Engineer: A tryptophan on a strand marks this site on the Legionella DUF3757 domain-containing protein, the target of our 93-residue minibinder.

Target: MNKKLSFLLLALICLSLSLYGYKPSRDYLSSLLRSVPKQLSFCPPTNLVVANQDNPQSFEIKGVHWAIDYHGWQAPEKIGFMQVLNQDNKLVCYYQWPNPKKKGTNLWMTVKLSPTVNTKIIPYGSYWSKNNQLCSAGIDACAYEIRQQ

Starting binder: SEEERAKLKDALFRIVPLAVEAKSEDNFKEVKEQLEKRVPSKKLRKKFLEKYKELKAKAEEEKGDEEGKRAIANYFFNDGLDDVIDEVEEEEQ

Co-folded model of the target and the binder:
Amino acid sequence: MNKKLSFLLLALICLSLSLYGYKPSRDYLSSLLRSVPKQLSFCPPTNLVVANQDNPQSFEIKGVHWAIDYHGWQAPEKIGFMQVLNQDNKLVCYYQWPNPKKKGTNLWMTVKLSPTVNTKIIPYGSYWSKNNQLCSAGIDACAYEIRQQ
Amino acid sequence: SEEERAKLKDALFRIVPLAVEAKSEDNFKEVKEQLEKRVPSKKLRKKFLEKYKELKAKAEEEKGDEEGKRAIANYFFNDGLDDVIDEVEEEEQ
């Protein structure tokens, strides 16, 4: 059977449904959207921040570009996630570790994401502060979505 | 106690980045809310904010915005939290 003919028939069927004023039910569309895994993003895992600390201009994780925005010290092999700040359509992920030279203090490193003016960062879940500016519950809990406007 | 002091320093460590990145009064509401949530002493909260504002004003006179943010954060992470806590403790004697 001709594949071009099959595509044409499918296209005509879709077009005919539109011409008859067919409206897919809201429930059907909602079901399709709910069955697709939610596209949530997170701060970079700690091991990837350490591995990329020498690439200060940017590195990429799953299509998201991060810039190391930093400092003057080298992160050790193990660092901790501290928190993520969402302000002025910019995400800043904070990582910390004990200062080896001064007990009781920490050193820190940041990576940041500044999406374009046509995109917006939308915090997701209940772990964010009331005004959606701060999440400290862990990388996996501090989820967000990058949405086109 | 040293345990309470360490817990208090940890709470303040988490607030320092929030304060440094705040650019508007709306951003600063989050700083104040987190201070009230994590730091019981009203005197310590006030002293921390006074020191932060002092450092921010000096940084704006001498440094660029990003360099100033890093300088304020480094001060607090190295000496500033101890200094603020010590000053409050001395005033309470």
């Amino acid at each position: 059977m001709n594949k071009k003919l099959s595509f044409l028939l499918l296209a005509l069927i879709c077009l005919s449904l539109s011409l008859y004023g067919y409206k897919p039910s809201r429930d059907y569309l909602s079901s399709l959207l709910r069955s697709v895994p939610k596209q949530l993003s997170f701060c970079p895992p700690t091991n990837l921040v350490v591995a990329n600390q020498d690439n200060p201009q940017s590195f990429e994780i799953k299509g998201v570009h991060w810039a190391i925005d930093y400092h003057g010290w080298q992160a050790p092999e193990k660092i901790g996630f501290m928190q993520v700040l969402n302000q002025d359509n910019k995400l800043v992920c904070y990582y910390q570790w004990p200062n080896p030279k001064k007990k009781g203090t920490n050193l820190w490193m940041t990576v940041k994401l500044s999406p374009t003016v046509n995109t917006k960062i939308i915090p997701y879940g209940s772990y964010w502060s009331k005004n959606n500016q701060l999440c400290s519950a862990g990388i996996d809990a501090c989820a967000y979505e990058i949405r086109q406007q | 106690s040293e345990e309470e002091r360490a817990k208090l320093k940890d709470a303040l460590f988490r607030i320092v980045p929030l304060a440094v990145e705040a650019k508007s009064e709306d951003n600063f509401k989050e700083v104040k809310e987190q201070l009230e949530k994590r730091v019981p002493s009203k005197k310590l909260r006030k002293k921390f904010l006074e020191k932060y504002k002092e450092l921010k004003a000096k940084a704006e006179e001498e440094k660029g915005d990003e360099e100033g943010k890093r300088a304020i954060a480094n001060y607090f992470f190295n000496d500033g939290l101890d200094d603020v806590i010590d000053e409050v403790e001395e005033e309470e004697q």

Is R14G, in binder helix 1, predicted to leave binding unchanged?

Analyst: No, predicted binding goes down. All structures and binding effects here are computed, not measured. R14 hydrogen-bonds to the backbone of target M82 and, through its own backbone, to Q83. The mutant has no reliable pose; glycine removes the side chain and may loosen the helix.

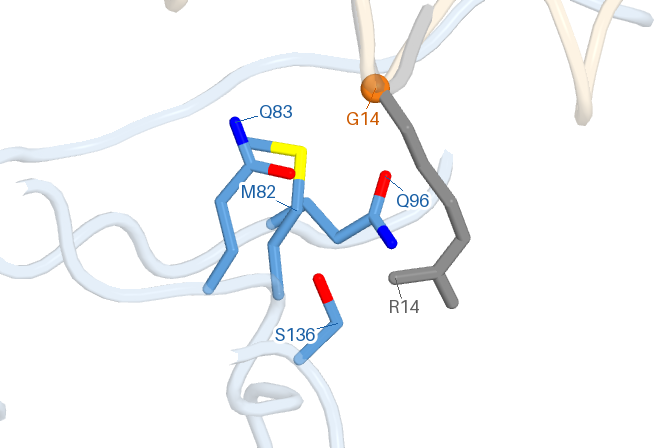
R14G near target M82 and Q83, with the old side chain gray, the new one orange and target residues blue. The close-ups each come from a single predicted structure, whose polar contacts are dashed; the discussion ignores those that don't recur across predictions.

Engineer: Would L18R, in the same helix, make binding worse or better?

Analyst: Worse, by prediction. L18 rests against target L85 and L134, and this mutant cannot be placed with confidence. A charged group probably suits those leucines poorly.

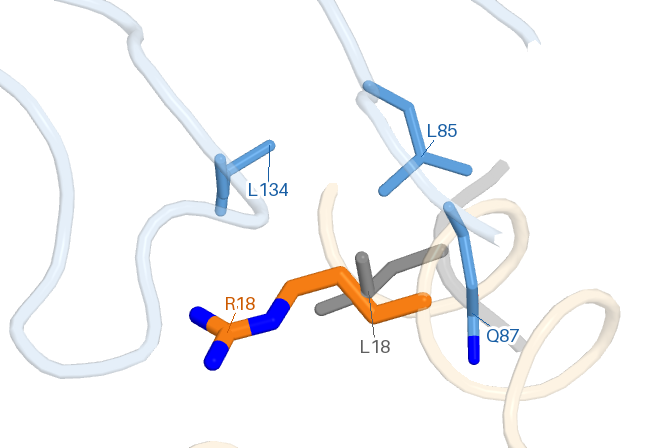
L18R beside target L85, Q87 and L134.

Engineer: Does E30R, in helix 2, gain or lose affinity?

Analyst: It loses predicted affinity. E30 hydrogen-bonds to target S129 and N131 and lies against Q133. Arginine's placement is uncertain, but it is longer and donates hydrogen bonds where glutamate accepts them, a plausible mismatch with this loop.

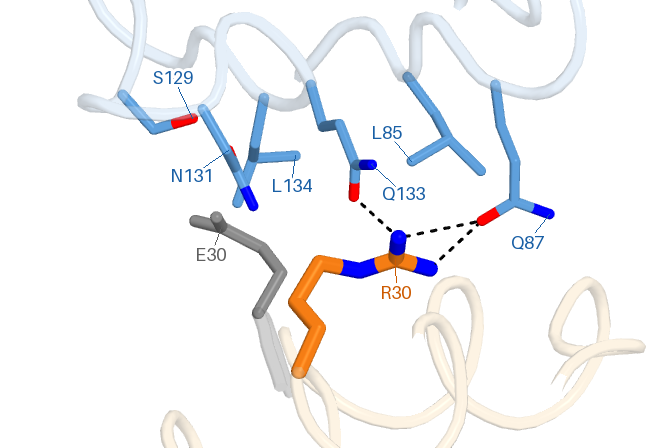
E30R with target S129, N131 and Q133.

Engineer: Does L18F+E66D leave binding unchanged?

Analyst: No, modelled binding falls, with no dependable pose. Phenylalanine may crowd target L85 and L134, while aspartate in helix 4 keeps the negative charge that E66 holds near target D69. Neither substitution can be blamed alone.

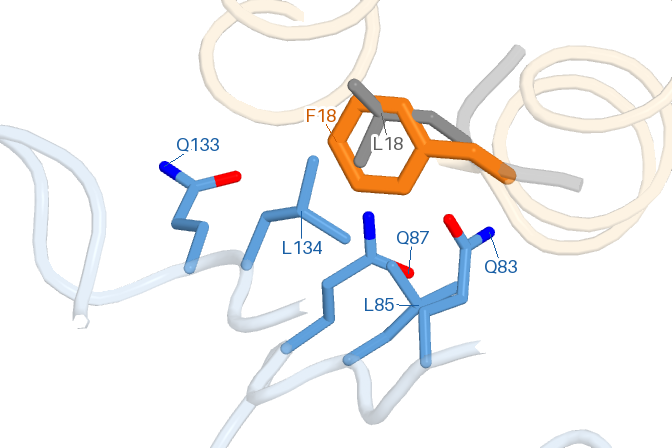
L18F beside target L85 and L134.

Engineer: Would the milder E30D be worse or better?

Analyst: It is predicted to be worse, and its pose is unresolved. Aspartate keeps the charge but may fall short of target S129 and N131. Together with E30R, this suggests that both reach and chemistry matter.

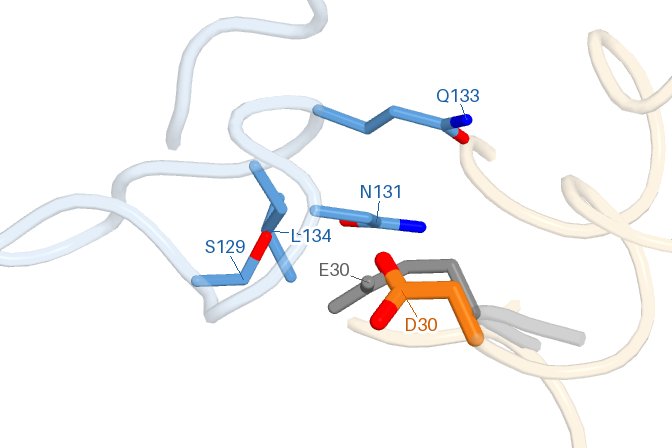
E30D with target S129, N131 and Q133.

Engineer: Does A73Q, in helix 4, gain or lose against the starting design?

Analyst: It gains predicted affinity and becomes the best design so far. Alanine touches target W108; glutamine keeps that contact and reaches Y94 with a hydrogen bond, which may explain the gain. Elsewhere, binder R14 and R70 settle against target Q83 and Y70, respectively, while binder D26 loses a hydrogen bond to Q133.

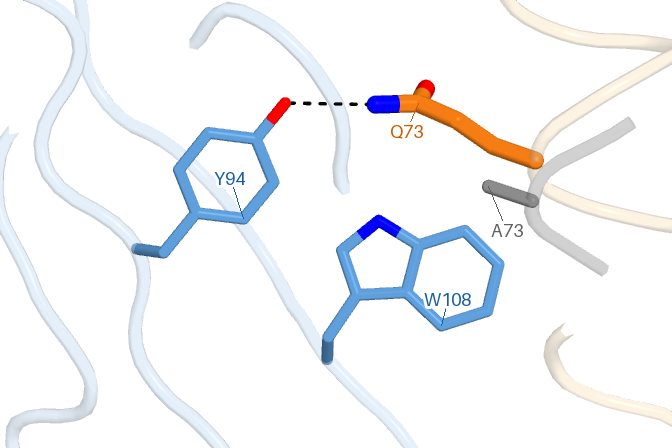
A73Q beside target Y94 and W108.

Engineer: With A73Q carried forward, does L18K leave binding unchanged?

Analyst: No, computed binding drops sharply, and no trustworthy pose emerges. As with arginine, the likely cost is putting a charge where leucine meets target L85 and L134.

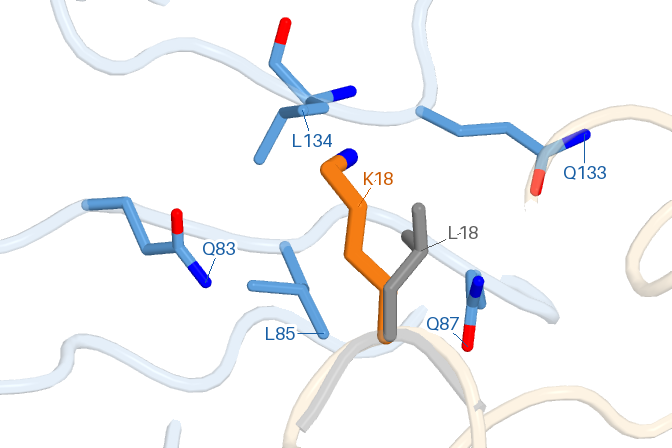
L18K laid onto the earlier design's pose, near target L85 and L134.

Engineer: Would L18I+F77M, in helices 1 and 4, be worse or better?

Analyst: Better in the predictions, so both are kept. Isoleucine preserves leucine's contacts with target L85 and L134. F77 lies against target W108, whereas flexible methionine reaches W73 as well. Binder E30 also gains contact with target L134, though binder E21 loses its hydrogen bond to Y94. A closer nonpolar fit is plausible, but the credit belongs to the pair.

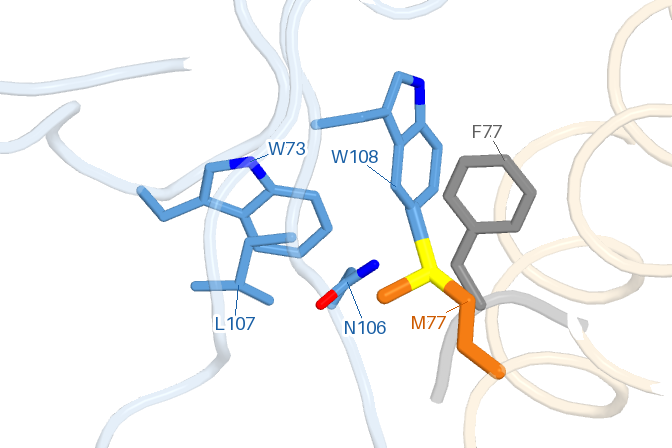
F77M beside target W73 and W108.

Engineer: Does F13Y, in helix 1, gain or lose against the best design so far?

Analyst: It loses modelled affinity. F13 touches target M82 and N106. Tyrosine stays against N106 and hydrogen-bonds to its backbone, but gives up M82. The new bond may not repay the lost nonpolar contact.

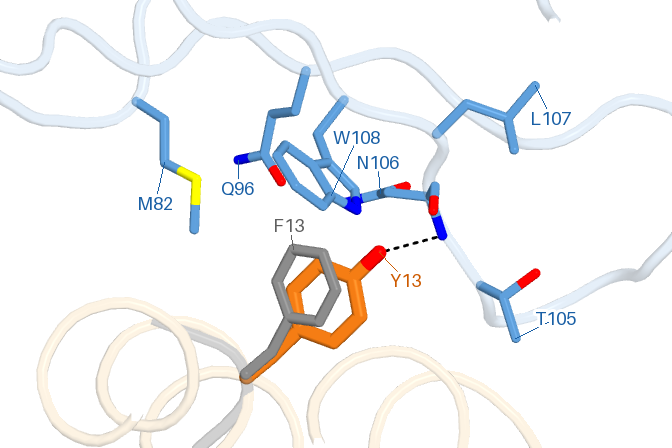
F13Y with target M82, N106 and W108.

Engineer: Does E21P, also in helix 1, leave binding unchanged?

Analyst: No, expected binding falls steeply. E21 leans on target L85, and the mutant has no credible placement. Proline lacks the backbone hydrogen that a helix uses for bonding, so it may distort this stretch.

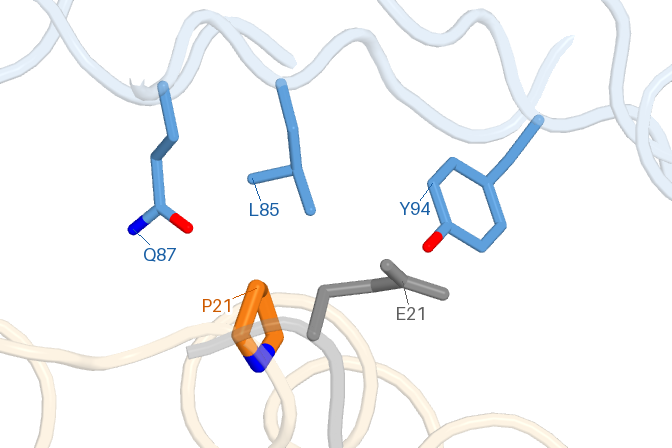
E21P near target L85, Q87 and Y94.

Engineer: Would Q73I be worse or better?

Analyst: Far worse, by prediction. Both residues touch target W108, and Q73 no longer shows its bond to Y94 at this stage, so the local contacts do not explain the drop. Elsewhere, binder F13 loses target N106 and binder E33 loses a hydrogen bond to N131, although binder E21 regains its bond to Y94.

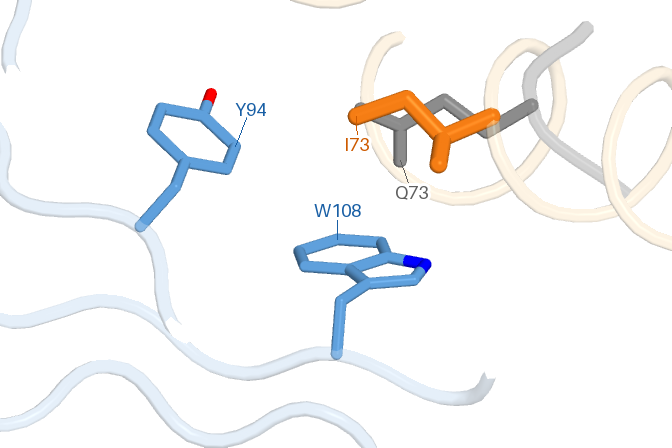
Q73I beside target Y94 and W108.

Engineer: Does P17L, in helix 1, gain or lose affinity?

Analyst: It gains computed affinity and is carried forward. Proline touches only target Y94 by now. Leucine lies against M82, Y94 and W108, and its backbone hydrogen-bonds to Y94. It probably fills this nonpolar patch better and may steady the helix, even though binder F13 loses contact with target M82 and N106.

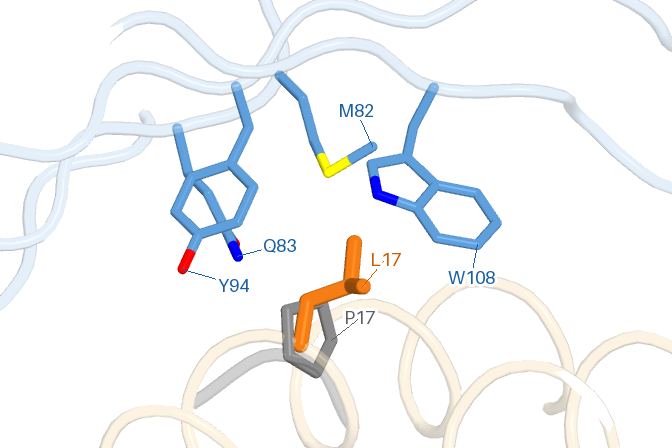
P17L with target M82, Y94 and W108.

Engineer: On that design, does I18K leave binding unchanged?

Analyst: No, predicted binding is much weaker. I18 sits against target L85 and L134, while the lysine mutant cannot be positioned reliably. Again, those leucines appear to disfavor a charged neighbor.

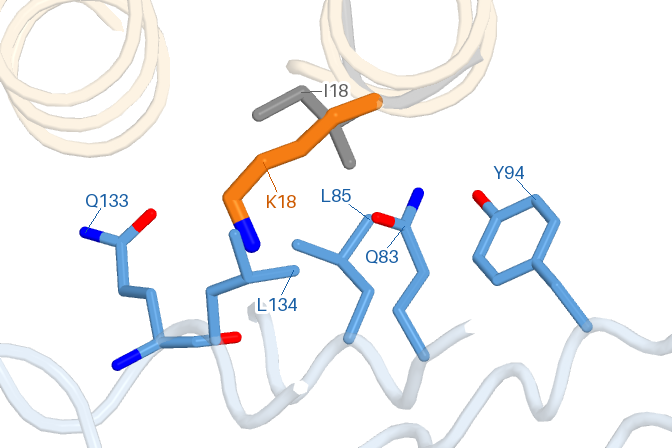
I18K laid onto the earlier design's pose, near target L85 and L134.

Engineer: Would D79N, in helix 4, be worse or better?

Analyst: Far worse, as modelled. D79 forms a salt bridge with target K102. Asparagine is similar in size but neutral, so losing the charge pair is the likely cause, though the mutant's pose is uncertain.

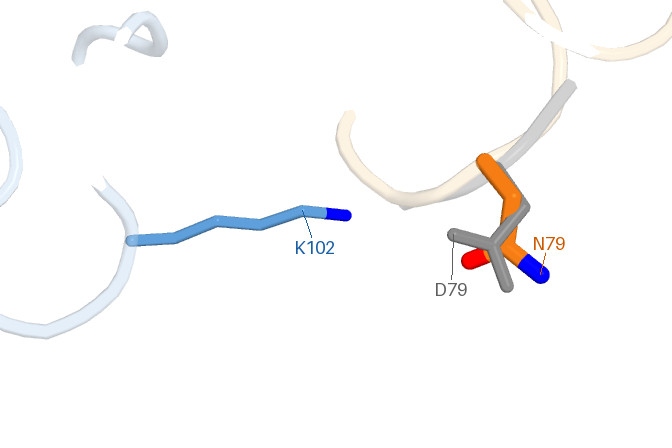
D79N laid onto the earlier design's pose, near target K102.

Engineer: Does L17E gain or lose affinity?

Analyst: It loses a great deal of predicted affinity and has no convincing pose. Glutamate would bring a charge to where leucine meets target M82, Y94 and W108, and shedding its water there is probably costly.

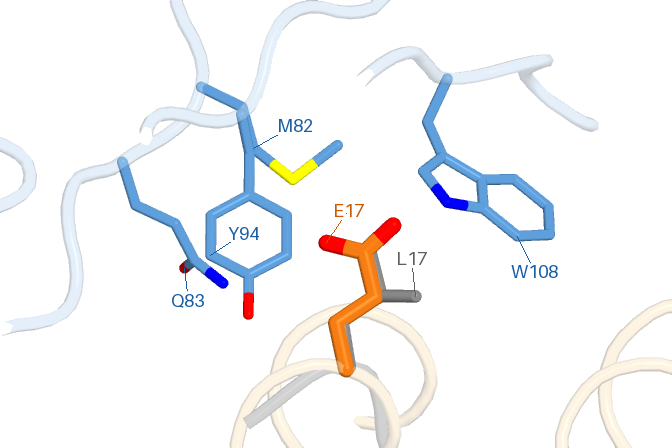
L17E laid onto the earlier design's pose, near target M82, Y94 and W108.

Engineer: Does A22I, in the loop after helix 1, leave binding unchanged?

Analyst: No, computed binding goes down. Alanine only grazes target Q87, and isoleucine makes fuller contact. However, binder D26 and N27 lose their backbone hydrogen bonds to target Q133 and Q87, and binder E21 comes near the like-charged target D69. These shifts may outweigh the added contact and a new bond from binder N27 to target D88.

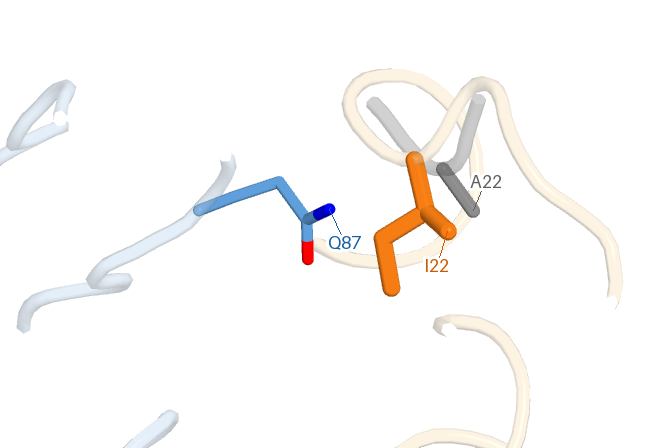
A22I beside target Q87.

Engineer: Which design comes out best overall?

Analyst: The one carrying P17L+L18I+A73Q+F77M. It is predicted to bind far better than the start, with a confidently modelled interface.

Final binder: SEEERAKLKDALFRIVLIAVEAKSEDNFKEVKEQLEKRVPSKKLRKKFLEKYKELKAKAEEEKGDEEGKRAIQNYFMNDGLDDVIDEVEEEEQ

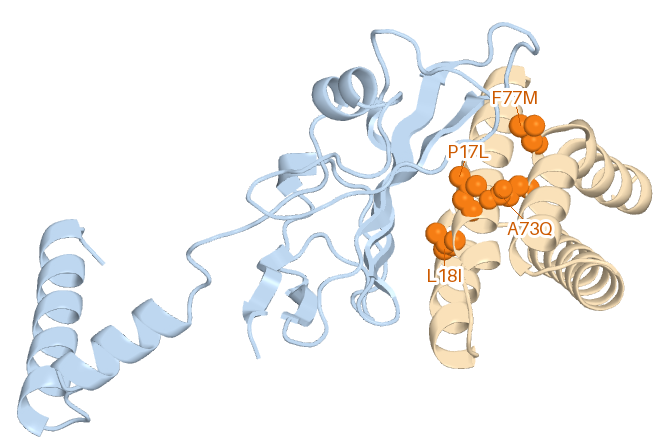
The final complex, with the target pale blue, the binder pale orange and the side chains that differ from the start as orange spheres.

Engineer: What does this target want from a binder?

Analyst: The predictions favor nonpolar side chains against its strands: leucine at binder position 17 for target M82, Y94 and W108, and an aliphatic residue at 18 for L85 and L134. Isoleucine there is favored jointly with methionine at 77, which spans target W73 and W108. Also beside W108, binder position 73 does better with glutamine than alanine or isoleucine, and 13 with phenylalanine than tyrosine.

Around that core, they favor binder R14 for target M82 and Q83, the full reach of binder E30 for S129 and N131, and the charge of binder D79 for K102. They disfavor glycine at 14, glutamate at 17, positive charge at 18, proline at helical positions 17 and 21, and isoleucine's bulk at 22.